# Side-chain choices for a minibinder against a peptidase-like domain

A site made mostly of loops poses a mixed chemical problem: a binder has to accommodate exposed backbone groups as well as polar, aliphatic and aromatic side chains. The target here, an Xaa-Pro dipeptidyl-peptidase-like domain-containing protein from Pseudomonadota, presented such a surface to a 66-residue minibinder.

Target sequence: MPEIIMNGPEGRLEGRYQQASSPNAPIALMLHPHPQHGGTMNNKVVYTLYQCFQQRGFSVLRFNFRGVGRSQGKFDRGEGELSDAAAALDWLQTWNPNAPQCWIAGFSFGAWIGMQLLMRRPEISGFISVAPPANIYDFSFLAPCPSSGLVIQGDQDSVVPQESVQKLVTKLTHQRGIKIDYQIVPGASHFFTEHLDDLTRITNTYLDDALPEAAAKARAGK

Starting binder: MTAAEQFEDLRLEYERALAAGEDLSSFGARFRDIIQAHRGHEYDDAEEAQNFALVEVLAKNGQVEV

Co-folded model of the target and the binder:
């Protein structure tokens, strides 16, 4: 049963946790889109990312930020949600003290929170940011970006213009010692409604390249 | 009323108000009210699709964030 309750800074946080069969599996945390505009841990993009990690042998957690679903508290415009993500990562690490890799993946608002968490948690070794809202939120805190990662966006995203994300990625790729893989999905809108298969393929390819031995071992031990 | 019906009704009302040049400032709060009224409800595919359709038109015009 994957349902869990964690202690967050403003009360209980509900989540879904899928434990890998290997005790030395890597871990991943999924971060959902805007809490006040229908974002939950069950968002199709978030769930797609969750499945990609789970099928690659990660122990994977998705959770609802404060005030979403059964999670307690109220929306705090990012500051509280960052603290919730930190608490969720602490929970995930407590149950996986021997995980060799720690990843975050976020969609939209969740990508903004995830990139902030990346800056605060040096144990995070990889990230996936889907449609990061570079036109809405400030991402200048990523100088320098501490980790390599994947950025995915649709070229028909009318909410987050491709141009704004391209500018962010260009700044990140000038940083030494990291590699940013930037993938455009032709025809995709912000929510990837008819393009979840493309999201899956891109994510799986990236994970297989980044962690071939750990992912292969975890799939085999399913 | 289902969440999908409320999202669709608000989206249609928004598009009419936009086309008519009417004041749009209430629509963000009205959208958030629908979300709160269905807090804890697990959306099916149709409900999620209508939520996304509403978010896209509202966010494109600066009424909500994503």
């Amino acid at each position: 049963m994957p349902e869990i309750i964690m202690n967050g800074p403003e009360g209980r946080l509900e989540g879904r946790y899928q434990q890998a069969s290997s005790p030395n599996a890597p871990i991943a945390l999924m971060l959902h889109p805007h809490p006040q505009h229908g974002g939950t841990m069950n968002n199709k993009v978030v769930y797609t990312l969750y499945q990609c990690f789970q099928q690659r042998g990660f122990s994977v957690l998705r959770f609802n930020f404060r005030g979403v679903g059964r999670s307690q508290g109220k929306f705090d415009r990012g500051e509280g949600e960052l603290s919730d993500a930190a608490a969720a990562l602490d929970w995930l690490q407590t149950w996986n003290p021997n995980a060799p890799q720690c990843w975050i993946a976020g969609f939209s608002f969740g990508a903004w929170i995830g990139m902030q968490l990346l800056m605060r948690r040096p144990e995070i070794s990889g990230f996936i940011s889907v449609a990061p809202p570079a036109n809405i939120y400030d991402f200048s805190f990523l100088a320098p970006c501490p980790s390599s990662g994947l950025v995915i966006q649709g070229d028909q995203d009318s909410v987050v213009p491709q141009e704004s994300v391209q500018k962010l990625v260009t700044k990140l790729t000038h940083q030494r010692g990291i590699k940013i893989d930037y993938q455009i999905v032709p025809g995709a809108s912000h929510f990837f409604t008819e393009h979840l298969d493309d999201l899956t393929r891109i994510t799986n390819t990236y994970l297989d390249d980044a962690l071939p031995e750990a992912a292969a071992k975890a799939r085999a031990g399913k | 009323m289902t969440a999908a019906e409320q999202f669709e009704d608000l989206r249609l009302e928004y598009e009419r108000a936009l086309a008519a040049g009417e004041d749009l400032s209430s629509f963000g709060a009205r959208f958030r009210d629908i979300i709160q009224a269905h807090r804890g409800h697990e959306y099916d595919d149709a409900e999620e699709a209508q939520n996304f359709a509403l978010v896209e038109v509202l966010a494109k015009n600066g009424q909500v964030e994503v």

All structures and binding changes were computed, and none was measured in the lab. Each variant was made from, and compared with, the best binder so far, called the baseline.

## Helix 2 and the C-terminus

The first variant combined R32→L in helix 2 with V66→L at the C-terminus. R32 had rested against target Q36 and H37, while V66 had touched target V159 and H190 and hydrogen-bonded through its backbone to Y137. The pair was evaluated for its effect on binding, and the prediction was strongly unfavorable. The variant could not be placed reliably on the target, so no contacts explained the loss, and neither change could be singled out.

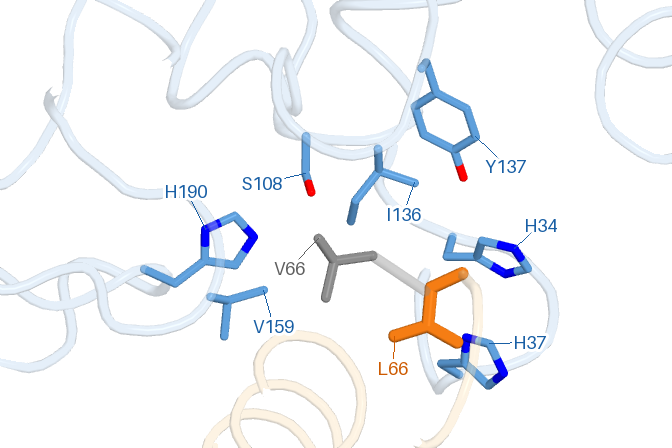
V66→L, laid onto the earlier design's pose, with the old side chain gray, the new one orange, and target residues including Y137, V159 and H190 blue. Each close-up shows one of several predicted models, with close polar atoms joined by dashes; the text follows the consensus of the predictions, so the two can differ.

F31→M replaced a helix 2 ring that lay against target H37. Put simply, it made the binder stick much more tightly in the model, and this became the baseline. M31 still touched H37, and binder R32 gained a hydrogen bond to that histidine. Binder F52 and V66 reached target G38 and P133, respectively, while binder I35 left target Q36. The flexible methionine may have let its neighbors settle around the histidine better than a rigid ring did.

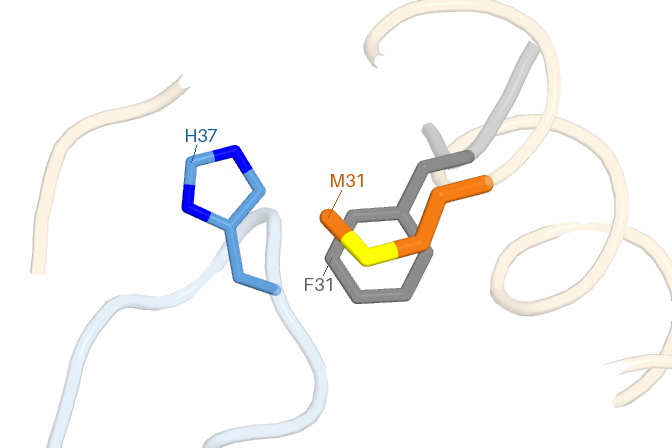
F31→M beside target H37.

## The faces of helices 2 and 3

I35→V in helix 2 came with F52→N in helix 3. I35 had contacted target H37 and G38, and F52 target G38 and F191. Together they appeared to improve predicted binding, and both joined M31 in the baseline. V35 kept its predecessor's partners and added target Q36, whereas N52 kept only F191. Binder K60 drew back from target S158. Smaller side chains may have suited the approach to this loop, though neither change was tested alone.

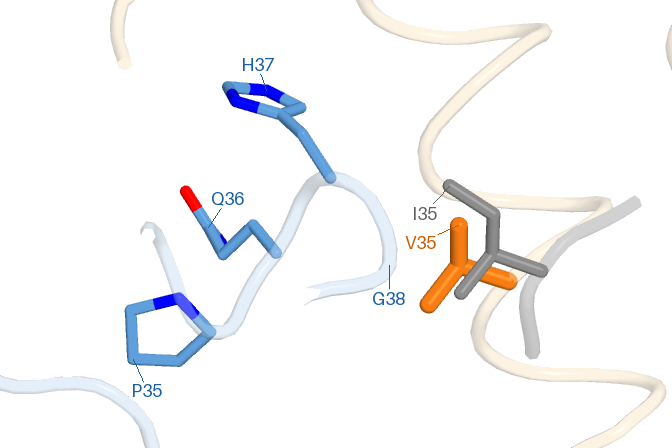
I35→V beside target P35, Q36, H37 and G38.

A59→L enlarged a helix 3 residue that sat against target V159. Its computed effect on binding was strongly unfavorable, and alanine stayed. L59 still met V159, but binder R32 lost both its packing and its hydrogen bond with target H37, and binder E48 lost its bond to target N43. These distant losses suggested that the added bulk shifted the binder's seating.

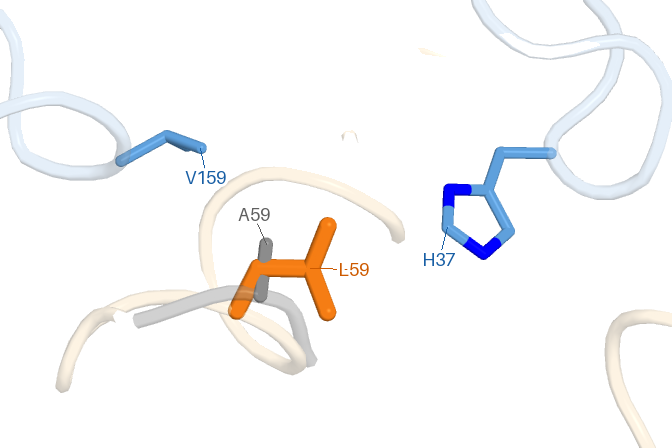
A59→L with target H37 and V159.

V55→L lengthened a helix 3 side chain in contact with target H37 and F191. The binder was predicted to stick about as before, and the change was not kept. L55 held both partners, so there seemed to be room for it. Binder K60 gained contact with target S158, while binder R32 and E48 lost their bonds to target H37 and N43. Losing those bonds therefore did not always carry a penalty.

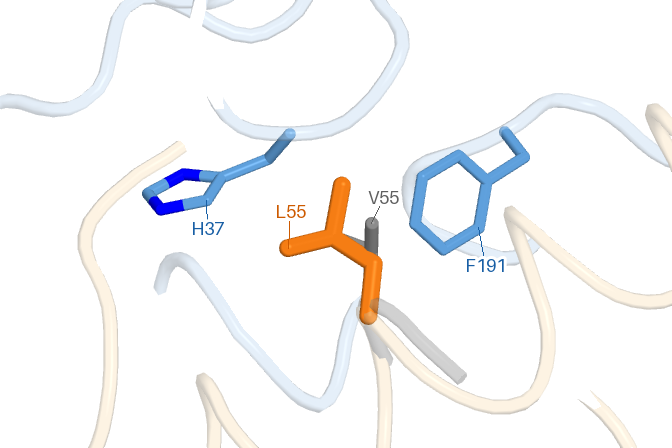
V55→L with target H37 and F191.

V35→A was paired with N51→E in helix 3. V35 had covered target Q36, H37 and G38, and N51 had hydrogen-bonded to the backbone of target H37. The pair appeared to impair modelled binding and was dropped. A35 only grazed Q36, and E51 lay against G38 without the backbone bond. Reduced packing or a poorly placed charge could each have contributed.

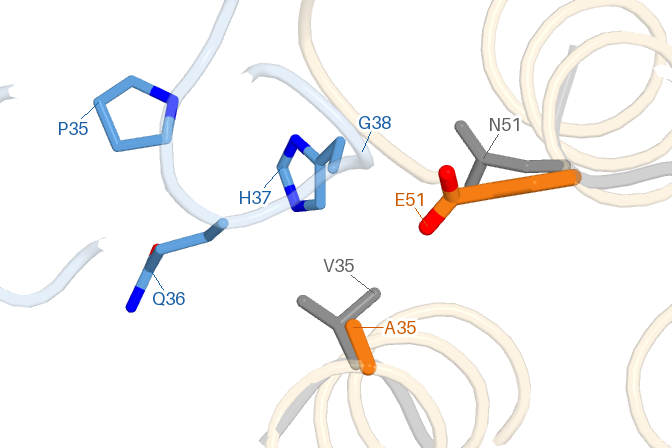
V35→A and N51→E beside target Q36, H37 and G38.

## The polar rim

E42→A, in the loop between helices 2 and 3, accompanied K60→E in helix 3. E42 had only brushed target N42, as K60 had target S158 and V159. The predicted effect on binding was neutral, and the baseline stood. A42 remained marginal, while E60 settled against S158. With so little contact to begin with, charge at these positions probably mattered little.

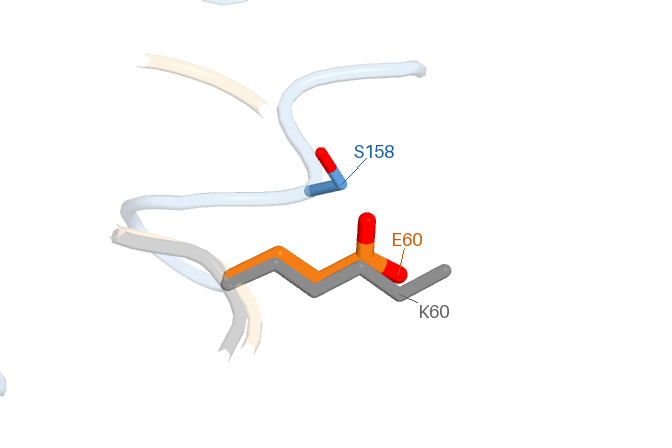
K60→E beside target S158.

## Around the target's histidine loop

M31→V and V35→W redistributed bulk along helix 2, where M31 had touched target H37, and V35 target Q36, H37 and G38. In short, the binder was expected to stick far less tightly, and neither was kept. V31 had no consistent partner, W35 retained the valine's partners, and binder R32 lost hold of target H37. New backbone bonds from binder V66 to target S108 and F109 did not compensate. Valine may have been too short, tryptophan too large, or both.

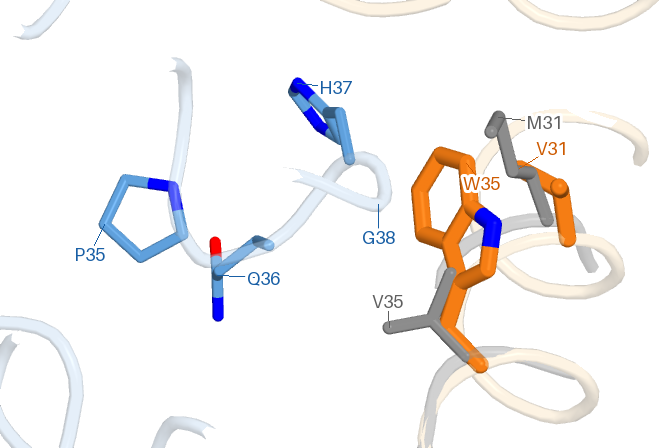
V35→W and M31→V near target Q36, H37 and G38.

N51→L removed the amide bonded to the backbone of target H37, and V64→I enlarged a tail residue resting on the same histidine. They appeared to leave predicted binding unchanged, so the baseline remained. L51 lay against target G38 and I64 stayed on H37, though binder V55 and V66 lost contact with target H37 and H190, respectively. Leucine, close to asparagine in shape, may have substituted packing for the bond, unless I64 offset a loss.

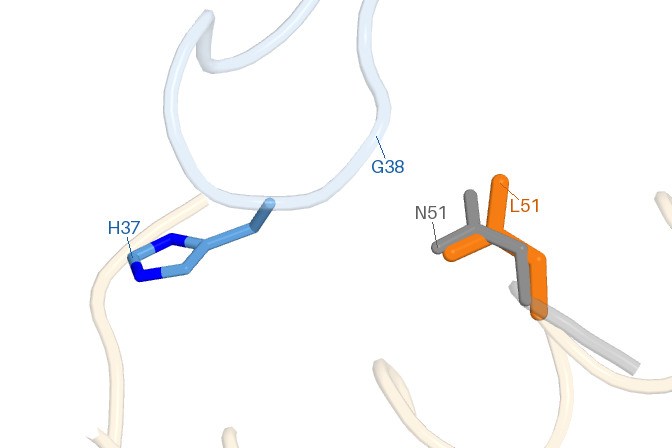
N51→L beside target H37 and G38.

N51→T replaced that same backbone-binding amide with a shorter, beta-branched side chain. It was evaluated alone, and the computed call was unfavorable, leaving asparagine in place. T51 scarcely reached target H37 and G38, and binder V35 lost contact with G38. Threonine apparently supplied neither asparagine's bond nor leucine's packing.

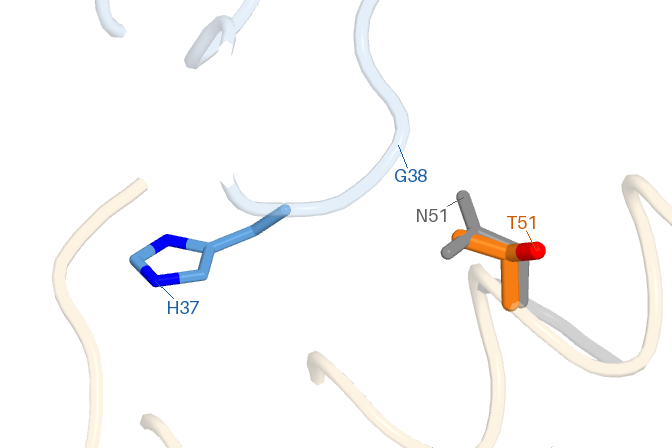
N51→T beside target H37 and G38.

## The connecting loop and the tail

M31→H was combined with R39→H in the connecting loop. M31 had leaned on target H37, while R39 had hydrogen-bonded to the backbone of target G67, G69 and S71. Put simply, the modelled binder stuck less tightly, and the pair was set aside. Binder H31 touched and hydrogen-bonded to target H37, but binder H39 merely skimmed target G69. Losing arginine's reach and hydrogen-bond donors was a plausible cause, although the changes were not separated.

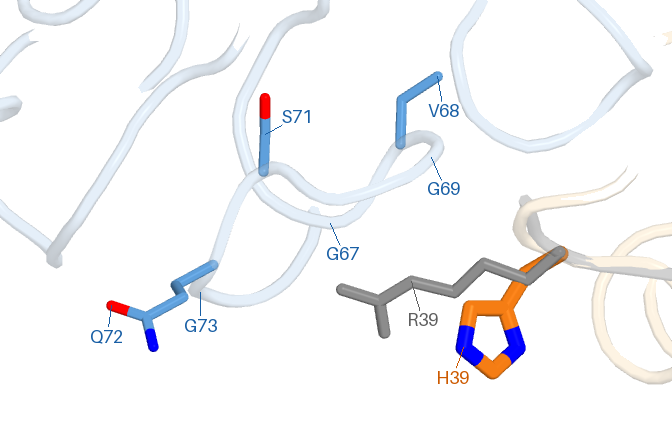
R39→H near target G67, G69 and S71.

E65→W altered a tail residue that touched target I136 and Y137, hydrogen-bonded to Y137, and used its own backbone to bond with target H37. It appeared to have essentially no effect on predicted binding and was not adopted. W65 kept the packing and the backbone bond but lost the bond to Y137, suggesting that the carboxylate was dispensable.

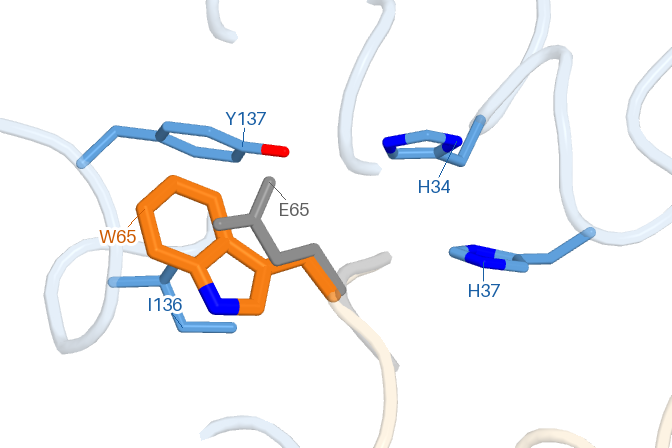
E65→W with target H37, I136 and Y137.

E42→D and E65→D shortened two acids, the first at the fringe of target N42 and the second engaged with target H37, I136 and Y137. The computed verdict on binding was neutral, and both glutamates stayed. D42 formed a hydrogen bond to N42. D65 lost Y137 but kept I136 and the backbone bond to H37. That bond needed no particular side chain, which may explain the tolerance of position 65.

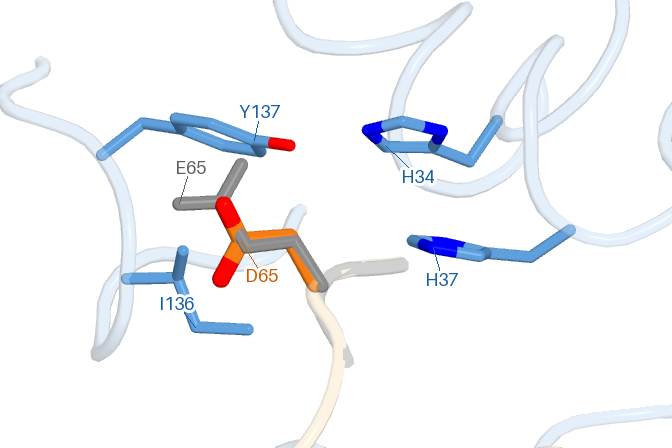
E65→D with target H37, I136 and Y137.

## Helix 3 and the loop before it

N51→Y put an aromatic ring where the amide had bonded to the backbone of target H37. The binder was predicted to stick much less tightly, and the change was rejected. Y51 still bonded to that backbone and also pressed against target H37, G38 and F191. However, binder V35, E48 and V55 lost their links to target Q36, N43 and H37, respectively. The ring probably made its own contacts by crowding out those of its neighbors.

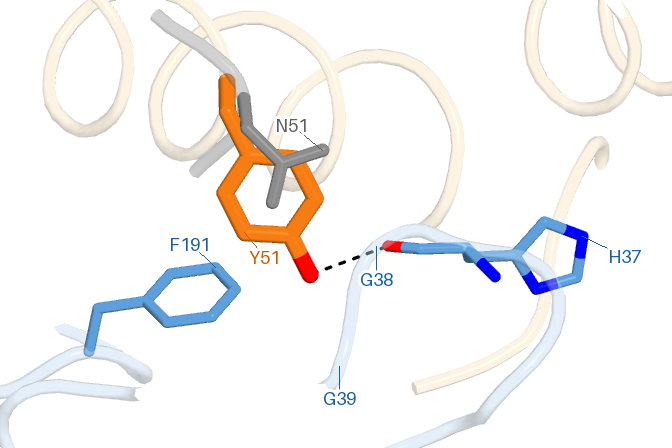
N51→Y among target H37, G38 and F191.

D44→S removed a charge from a binder loop position with no persistent target contact. It appeared to make no real difference to computed binding and was not carried forward. S44 found no stable partner either, presumably because the position lay outside the interface.

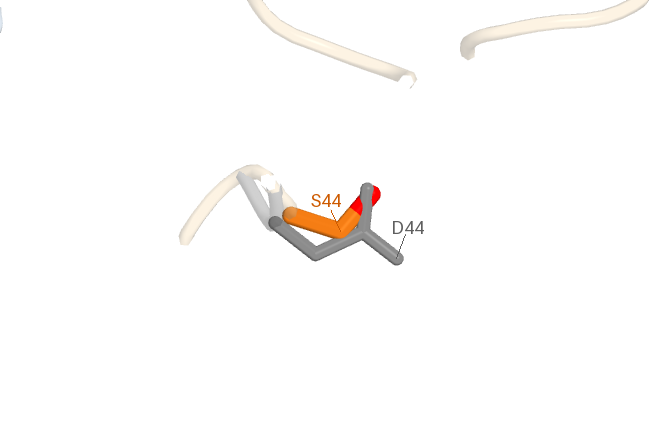
D44→S, with no target residue close enough to be drawn.

E42→D was also made alone, shortening the glutamate that lightly touched target N42. The predicted call on binding was neutral, and the baseline held. D42 again hydrogen-bonded to N42, and binder K60 came against target S158. A polar bond at the rim may have offered little over contact with water.

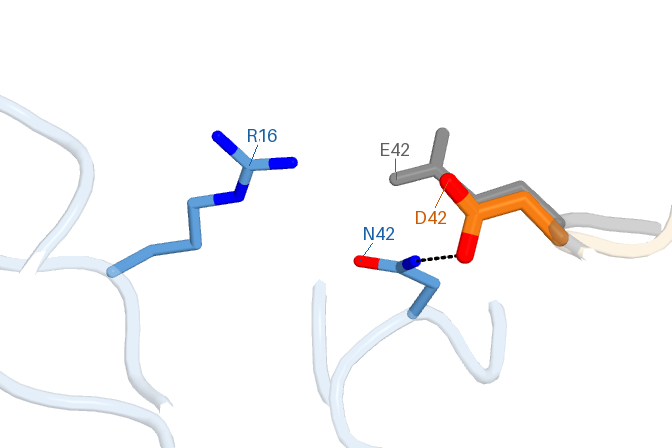
E42→D near target R16 and N42.

## What the target wants from a binder

The best design carried F31→M, I35→V and F52→N, and its predicted binding was far better than that of the start, with a confidently modelled interface.

Final binder: MTAAEQFEDLRLEYERALAAGEDLSSFGARMRDIVQAHRGHEYDDAEEAQNNALVEVLAKNGQVEV

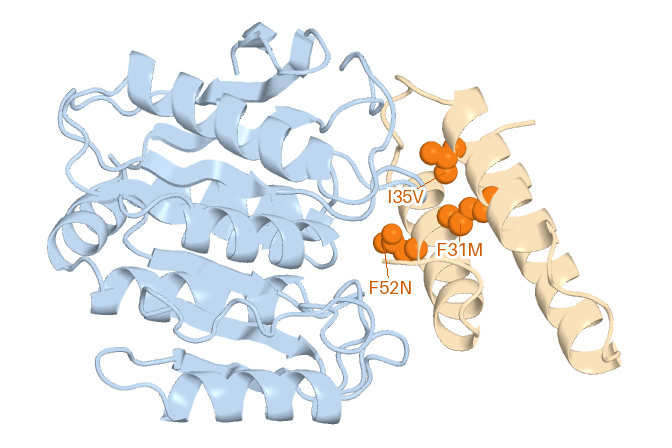
The whole final complex, with the target pale blue, the binder pale orange, and side chains that differ from the start as orange spheres.

The predictions favored a close but uncrowded fit around target H37, supplied by binder M31, R32, V35, N51, V55 and V64. Flexible methionine at binder position 31 was the clearest single gain, and valine at 35 with asparagine at 52 was favored as a pair. Position 51 suited a medium-sized side chain: asparagine, or leucine when accompanied by I64.

Around that center, the favored design kept binder R39 reaching the backbone of target G67, G69 and S71, acidic binder D45 and E48 at target K44, and binder E56 bonded to target S189. Small binder A59 and V66 sat against target V159. Binder positions 42, 44, 60 and 65 tolerated the changes tried, and 55 accepted leucine, all without a predicted gain.

The predictions argued against leucine at 59 and against threonine or tyrosine at 51. Replacing binder R32, R39 or V66, or making position 35 very small or very large, also looked risky, though that evidence came only from paired changes. Overall, they favored side chains that preserved the surrounding fit, and an added hydrogen bond alone did not reliably improve modelled binding.